User: What surface does this nanobody cover on its target, a PqqD family protein from Microbacteriaceae?

Target: MTAEVLPVHHGEPAVPVRRAAALAIVDSDDRLVVLRLDDERCEPHVLRGTAIALWREIDGERSADAIIEALVERFDADFGTVRRDVLACLDTMRRTGLIEREQFGSP

Starting nanobody: QVQLQESGGGLVQAGGSLRLSCKASGILVSEYVMTWYRQAPGKERELVALIIPAGTIRTVDSVKGRFTISRDNVQNTVYLEMNNLKPEDTAVYYCNALNLRTLDRYWGQGTQVTVSS

Predicted starting complex, target first:
């Protein structure tokens, strides 16, 4: 095994999760509605349940891992379950344009 | 009950101007995402401009600098000021109201704008 093979990045850099820039948001007790102002279809997105809790943790400074740890602690929940649900929910938010897409490569 | 009434359409020469109005009843325009759409014959309906309750405006690139959306909360009316009109702006223009709290959505019946060369 050579040193050139070793630099596989198995640990993730602490890339912050950021909300998209141009959003209109209405927060209600049982749902959160987000409208992308830059979407020509002008279709609102409705977040419910755990997606609301996740959305409220997205501050543009914390990584996905930091957010997961905060949610596990706050809700005294199973780490594996929270991690799976958060990562799936973040993937959906990225695909629908509610959060910024991950940047490729390190600085 | 809830009605959106568009007016101000008509026939105009290229380079001319029109002001469309959307007068609402049964809702307050200040509480809704108010949007102008247009649909030309044989084409899909497309967004033109919107104003959200907070007052933020978005205008699509194809009409940016020529069209301006505005809102008069006292008259409960939304406007689309259209300047430097081109034949490609010919369409039926529709007013739409979307409440982000209730997800209620209402449409007007449309007003025809025809721009001749």
């Amino acid at each position: 095994m050579t040193a050139e093979v070793l630099p596989v990045h198995h640990g993730e850099p602490a890339v912050p999760v950021r909300r998209a820039a141009a959003l209109a948001i209405v927060d209600s007790d049982d749902r959160l509605v987000v409208l992308r102002l830059d979407d020509e279809r002008c279709e609102p997105h409705v977040l419910r349940g755990t997606a609301i809790a996740l959305w409220r943790e997205i501050d543009g400074e914390r990584s996905a891992d930091a957010i997961i740890e905060a949610l596990v602690e706050r809700f005294d929940a199973d780490f594996g379950t929270v991690r799976r649900d958060v990562l799936a929910c973040l993937d959906t938010m990225r695909r629908t344009g509610l959060i910024e897409r991950e940047q490729f490569g390190s600085p | 009950q809830v009605q959106l009434q568009e007016s101000g359409g008509g026939l105009v020469q290229a380079g001319g101007s029109l002001r469309l109005s959307c007068k609402a009843s049964g809702i307050l325009v200040s509480e809704y995402v108010m949007t102008w759409y247009r649909q030309a014959p044989g084409k899909e309906r497309e967004l033109v401009a919107l104003i959200i309750p907070a007052g933020t405006i978005r205008t699509v690139d194809s009409v940016k600098g020529r069209f301006t959306i505005s809102r008069d909360n006292v008259q409960n009316t939304v406007y689309l000021e259209m300047n430097n009109l081109k034949p490609e702006d010919t369409a039926v223009y529709y007013c739409n109201a979307l409440n982000l709290r209730t997800l209620d959505r209402y449409w007007g019946q449309g007003t025809q704008v025809t721009v001749s060369s």

Expert: It covers a largely hydrophobic patch of target strands, including Ala24, Val26, Val33 and Leu35, and the neighbouring loop from Leu37 to Pro44. Numbering is sequential along each chain, not an antibody scheme. All structures and binding changes here are computed, not measured. Each trial alters the template, the best design so far.

User: How would you characterise the impact of p.Leu50Trp, p.Thr56Asn and p.Arg58Tyr on the bound state?

Expert: It is predicted to be greatly destabilised, with no reliable pose. In the template's CDR2, Leu50 and Thr56 graze target Leu37, while Arg58 hydrogen-bonds to its backbone. Two new aromatic rings may crowd that spot.

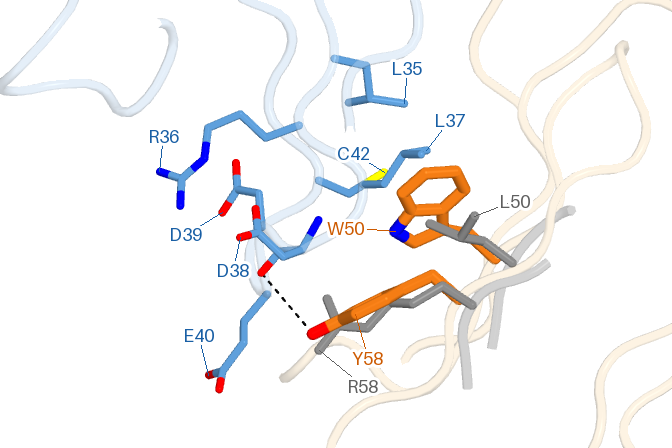
Substitutions p.Arg58Tyr and p.Leu50Trp near target Leu37 and Cys42, with old side chains gray, new ones orange and target residues blue. Dashes in these pictures mark polar contacts in a single prediction; the text follows the consensus of the predictions, so the two can differ.

User: Before I order p.Arg58Ser, p.Arg101Tyr and p.Leu103Phe, do they hurt binding?

Expert: Yes, predicted binding suffers, and the pose shifts. Binder Ser58 lacks arginine's hydrogen bond. In CDR3, Tyr101 rests against target Arg31 but gives up the backbone bond to it, and Phe103 keeps Pro44 while losing Arg31 and Val33. New CDR2 contacts apparently don't compensate.

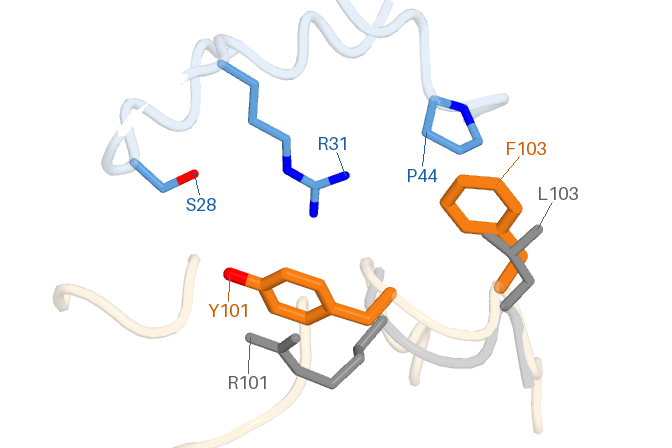
Substitutions p.Leu103Phe and p.Arg101Tyr near target Arg31 and Pro44, with the old binder laid onto the new pose.

User: Is binding preserved with p.Thr35Ser, p.Arg58Tyr and p.Arg101Leu?

Expert: No, it is predicted to fall sharply. Binder Tyr58 still lies against target Leu37 and Asp38 but loses the hydrogen bond, and CDR1's Ser35 drops a faint contact with Cys42. Leu101 keeps arginine's contacts. These modest changes don't explain so large a fall.

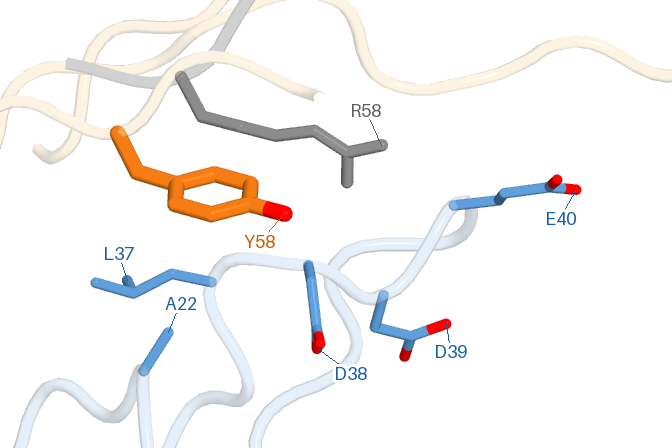
Substitution p.Arg58Tyr near target Leu37 and Asp38.

User: Relative to the template, would p.Asn99Asp, p.Leu100Ile and p.Arg101Phe raise or lower binding?

Expert: Raise it, the predictions say, so this becomes the template. The pose shifts: binder Ile100 keeps target Val26, leaves Val33 and Leu35, and gains a backbone hydrogen bond to Arg31. Phe101 keeps its own backbone bond and trades Val26 for contact with Arg31. A ring may suit that neighbour better than another positive charge, though no substitution is isolated. Asp99 makes no lasting contact.

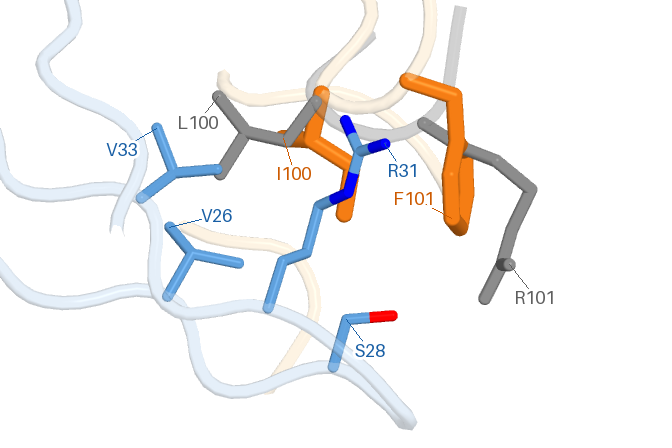
Substitutions p.Leu100Ile and p.Arg101Phe near target Val26 and Arg31, with the old binder laid onto the new pose.

User: Do p.Leu50Val and p.Ile52Glu weaken or strengthen the grip?

Expert: They weaken the modelled grip severely, leaving no dependable pose. Template Leu50 touches target Ala24 and Leu37, and Ile52 touches Val26. Valine has less reach, and glutamate would probably bury a charge against a nonpolar surface.

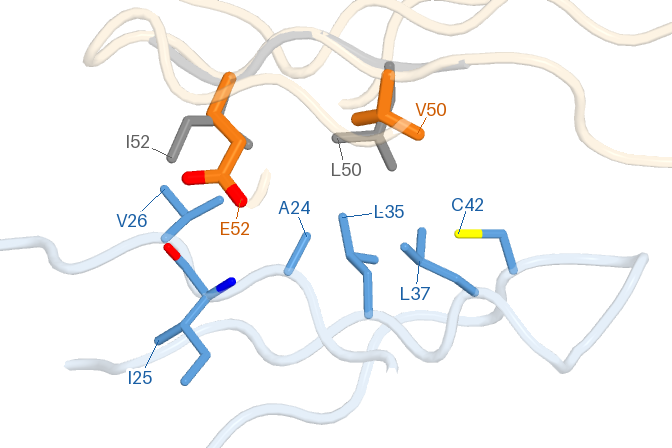
Substitutions p.Leu50Val and p.Ile52Glu near target Ala24, Val26 and Leu37, with the variant laid onto the template's pose.

User: Does the variant with p.Arg58Ile, p.Ile100Trp and p.Leu103Tyr lose affinity?

Expert: Yes, much predicted affinity is lost, and its placement is uncertain. Isoleucine cannot make the template Arg58's hydrogen bond, now to the backbone of target Leu23. Large rings may also fit poorly where binder Ile100 meets Val26 and Leu103 meets Pro44 and Val46.

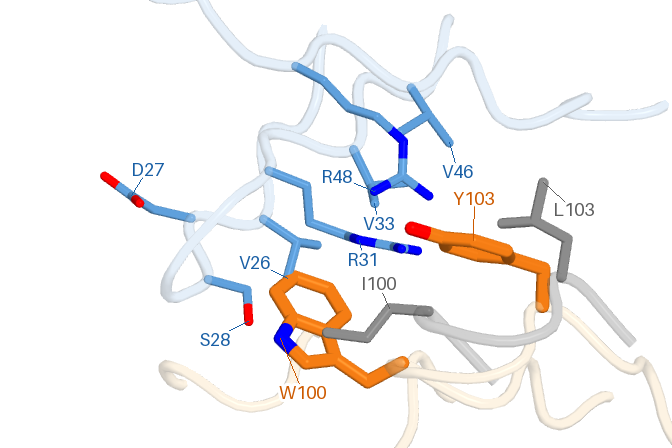
Substitutions p.Ile100Trp and p.Leu103Tyr near target Val26 and Val46, with the variant laid onto the template's pose.

User: What do p.Pro53Asp, p.Ile100Arg and p.Phe101Val do to the bound state?

Expert: They destabilise it greatly in the prediction, which finds no convincing pose. Template Pro53 and Ile100 both lean on target Val26, so charges there plausibly spoil a hydrophobic contact. Valine also removes the ring lying against target Arg31.

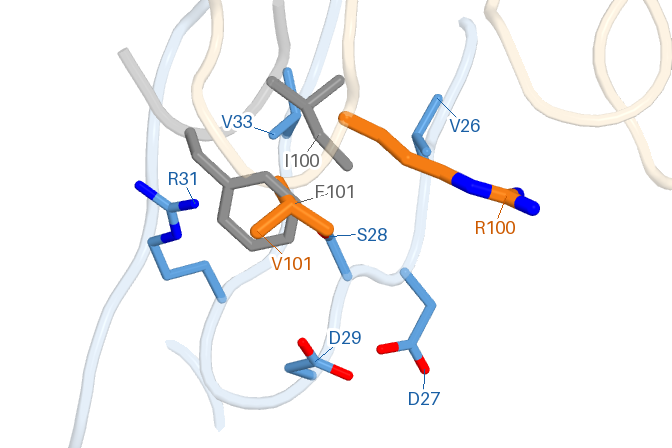
Substitutions p.Ile100Arg and p.Phe101Val near target Val26 and Arg31.

User: Before I order p.Arg58Gly, p.Ile100Gly and p.Phe101Ala, would binding suffer?

Expert: Yes, heavily, as modelled. Binder Gly100 and Ala101 keep their backbone bonds to target Arg31, and Ala101 adds one to Ser28, but their side-chain packing against Val26 and Arg31 disappears. Gly58 loses the Leu23 bond, and binder Leu98 leaves Pro44. Backbone bonds alone seem insufficient.

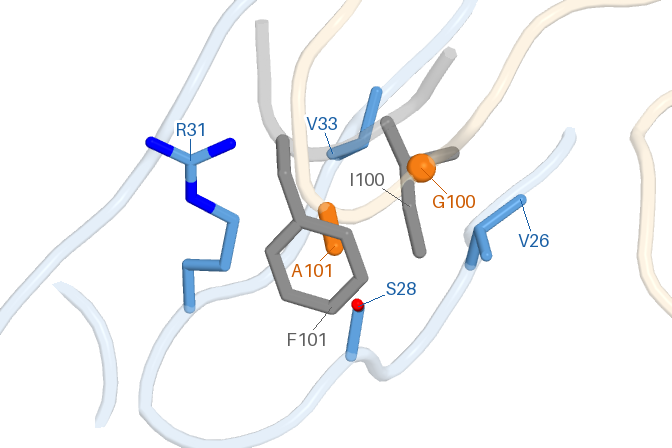
Substitutions p.Ile100Gly and p.Phe101Ala near target Val26, Ser28 and Arg31.

User: Is binding preserved in the p.Leu50Val, p.Pro53Met variant?

Expert: No, it is expected to be much reduced, with no trustworthy pose. Valine again shortens the binder side chain reaching target Leu37. Methionine replaces the rigid proline beside target Val26 and may loosen CDR2, so staying hydrophobic isn't necessarily enough.

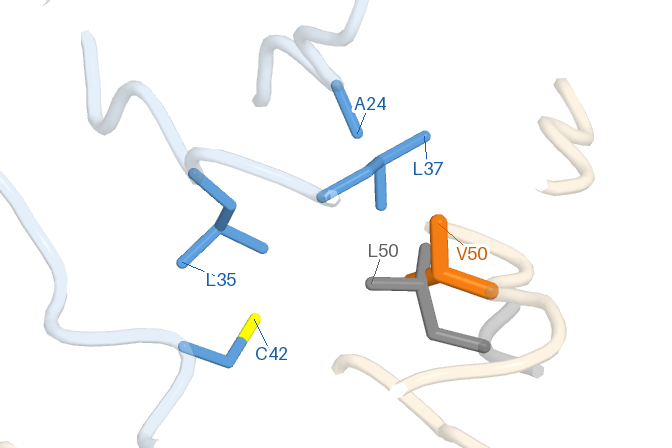
Substitution p.Leu50Val near target Ala24 and Leu37.

User: Would p.Val33Tyr, p.Ile52Leu and p.Arg105Gln raise or lower binding?

Expert: Lower it a great deal, most likely; the prediction cannot settle on a pose. Tyrosine may be too large where binder Val33 meets target Leu35. Template Arg105's hydrogen bond to the Cys42 backbone is also at stake, as is Ile52's contact with Val26.

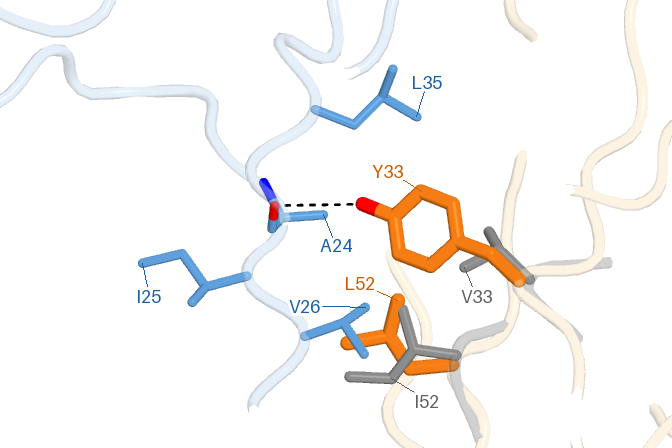
Substitutions p.Val33Tyr and p.Ile52Leu near target Val26 and Leu35.

User: Is the grip weaker or stronger with p.Pro53Leu, p.Arg58Lys and p.Ile100Phe?

Expert: Far weaker in the prediction, with no credible pose. Lysine keeps binder Arg58's charge, but both replacements beside target Val26 add bulk. Crowding there is a plausible cause.

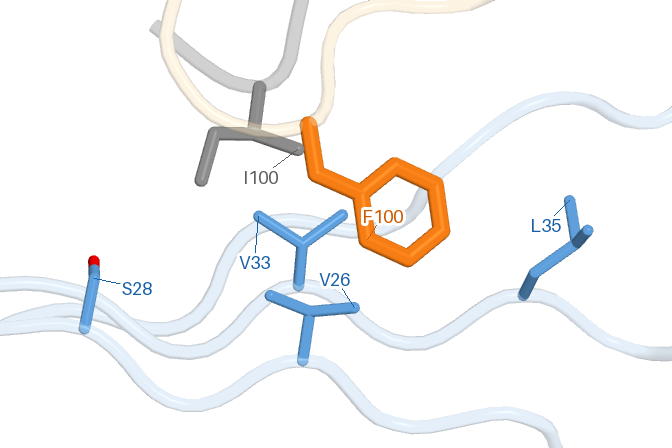
Substitution p.Ile100Phe near target Val26 and Val33.

User: Does the p.Ile52Leu, p.Leu103Ile variant lose affinity?

Expert: No, it gains predicted affinity and becomes the template. Binder Leu52 keeps target Val26 and adds Ala24, which binder Leu50 relinquishes. Ile103 holds Pro44 and Val46 as leucine did. Different branching at the same size may refine the fit, and the earlier loss involving p.Ile52Leu probably reflects its companion substitutions.

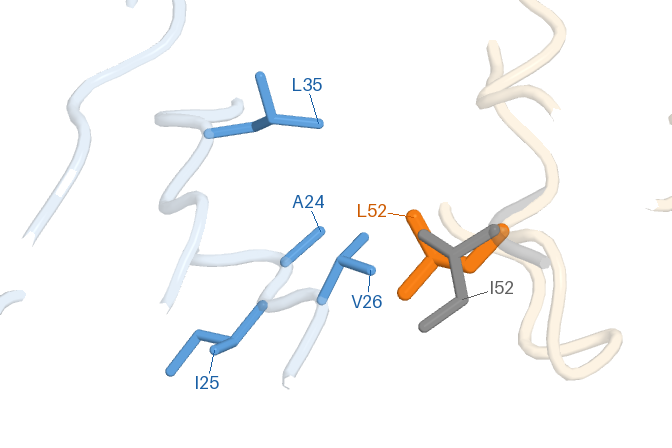
Substitution p.Ile52Leu near target Ala24 and Val26.

User: How do p.Val33Ile, p.Ile100Trp and p.Ile103Met affect the bound state?

Expert: The computed bound state is strongly destabilised. Each larger side chain touches more of the target: Ile33 adds Val26, Trp100 adds Asp27 and Ser28, and Met103 adds Val33. But the binder's framework loses hydrogen bonds, from Tyr37 to the target's Arg41 backbone and from Leu47 to Glu40. Extra bulk may lever it off that loop.

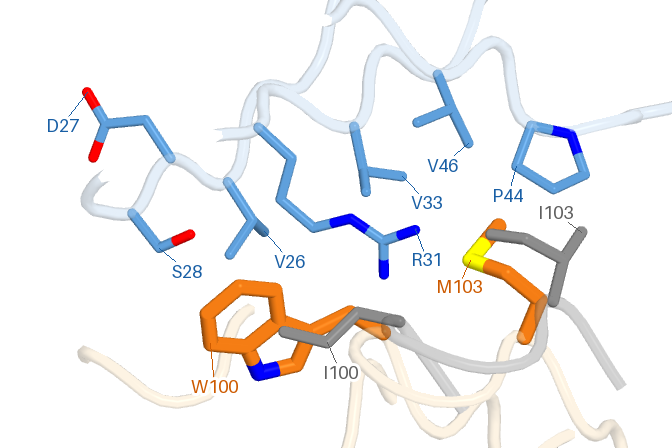
Substitutions p.Ile100Trp and p.Ile103Met near target Val26, Ser28 and Pro44.

User: Before p.Leu50Phe, p.Leu98Tyr and p.Ile100Leu go on the order sheet, do they hurt binding?

Expert: Yes, predicted binding suffers badly, and no clear pose emerges. Rings replace the binder leucines against target Leu37 and Pro44, where room may be limited. Leucine at binder position 100 was accommodated in the starting design, so the rings are likelier causes.

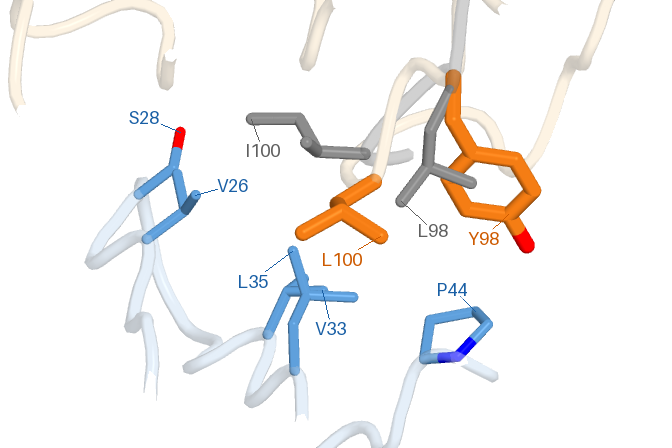
Substitutions p.Ile100Leu and p.Leu98Tyr near target Val26 and Pro44, with the variant laid onto the template's pose.

User: Is binding preserved with p.Leu52Asn and p.Leu98Tyr?

Expert: No, the prediction is a steep drop and an unresolved pose. Asparagine puts a polar amide where binder Leu52 covers target Ala24 and Val26, which offer it no side-chain partner. Tyrosine may again crowd target Pro44.

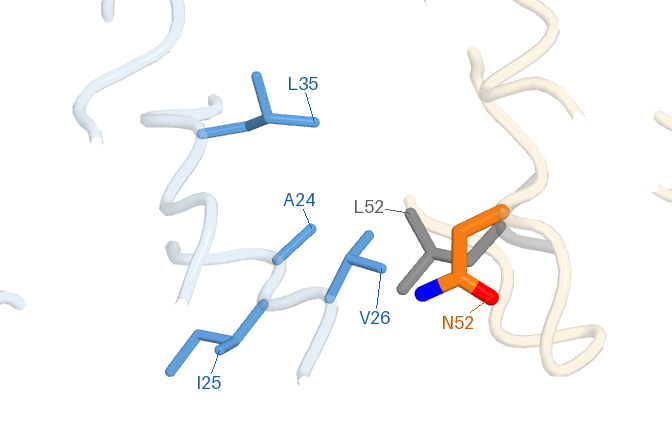
Substitution p.Leu52Asn near target Ala24 and Val26, with the variant laid onto the template's pose.

User: Should I expect p.Leu50Arg, p.Pro53Trp and p.Ile100Val to raise or lower binding?

Expert: Expect far lower binding, with no reliable placement. Arginine brings charge to the binder's contact with target Leu37. Around target Val26, tryptophan enlarges one binder side chain while valine trims another; any of these could be responsible.

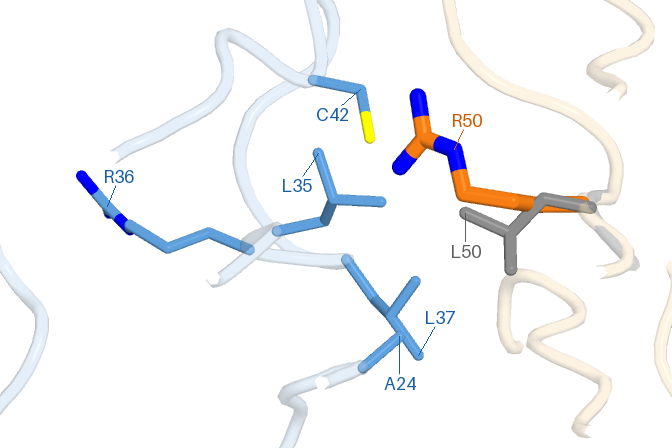
Substitution p.Leu50Arg near target Leu35 and Leu37, with the variant laid onto the template's pose.

User: Do p.Leu28Ile, p.Ile57Thr and p.Arg58Gly weaken or strengthen the grip?

Expert: They strengthen the predicted grip and are carried into the template. Binder positions 28 and 57 make no lasting contact before or after, and Gly58 gives up the bond to target Leu23 and only brushes Leu37. The contacts don't explain the gain. Arg58 is evidently dispensable here, which suggests the earlier p.Arg58Gly variant suffered from its trimmed CDR3.

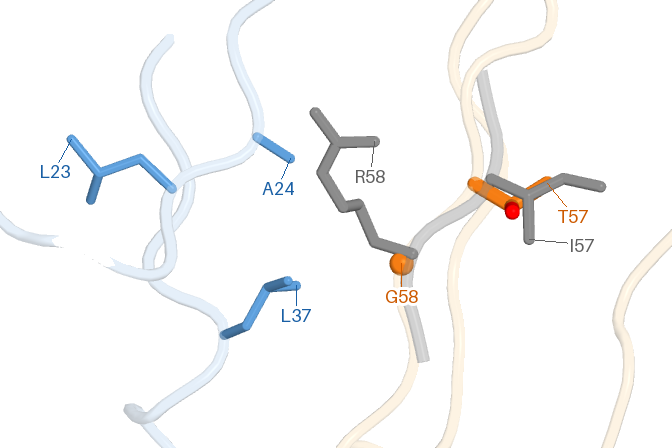
Substitutions p.Arg58Gly and p.Ile57Thr near target Leu23 and Leu37.

User: Does the variant with p.Val29Ile, p.Ser30Asp and p.Asp104Glu lose affinity?

Expert: No, predicted affinity is about the same, and the template stays. None of these binder positions, in CDR1 and CDR3, holds a persistent target contact with either side chain.

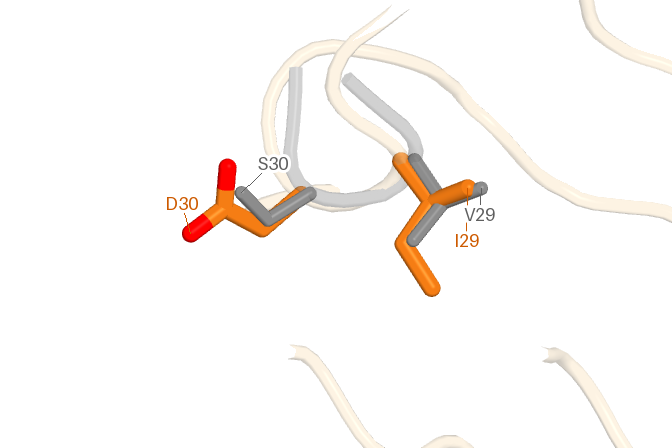
Substitutions p.Val29Ile and p.Ser30Asp, with no target residue close enough to draw.

User: Which design comes out best, and what does this target want?

Expert: The best carries p.Leu28Ile, p.Ile52Leu, p.Ile57Thr, p.Arg58Gly, p.Asn99Asp, p.Leu100Ile, p.Arg101Phe and p.Leu103Ile. It is predicted to bind far better than the start, with a confidently modelled interface.

Final nanobody: QVQLQESGGGLVQAGGSLRLSCKASGIIVSEYVMTWYRQAPGKERELVALILPAGTTGTVDSVKGRFTISRDNVQNTVYLEMNNLKPEDTAVYYCNALDIFTIDRYWGQGTQVTVSS

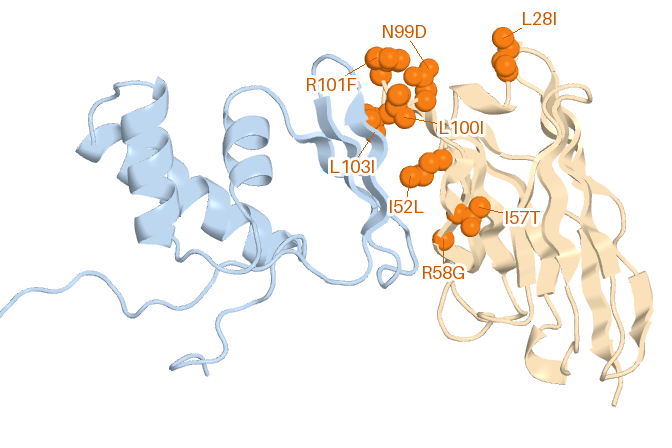
The final complex, with the target pale blue, the binder pale orange and side chains that differ from the start as orange spheres.

The predictions favor compact hydrophobic side chains over the target's strands: binder Leu52, Pro53 and Ile100 around Val26, binder Val33 and Leu50 on Leu35, and binder Ile103 on Val46. The backbones of binder Ile100 and Phe101 hydrogen-bond to target Arg31, with Phe101 also lying against it.

Along the target's loop, they favor keeping binder Leu50 against Leu37, Leu98 and Ile103 against Pro44, and the hydrogen bonds from binder Leu47, Tyr37 and Arg105 to the backbones of Glu40, Arg41 and Cys42, respectively. Binder position 58 can do without a side chain.

They disfavor charged or polar groups on the hydrophobic patch, large rings at binder positions 33, 50, 98, 100 and 103, replacing Pro53, and stripping positions 100 and 101 bare. Because the substitutions come in groups, these preferences are inferences, but together they point to a close fit mattering more than added bulk.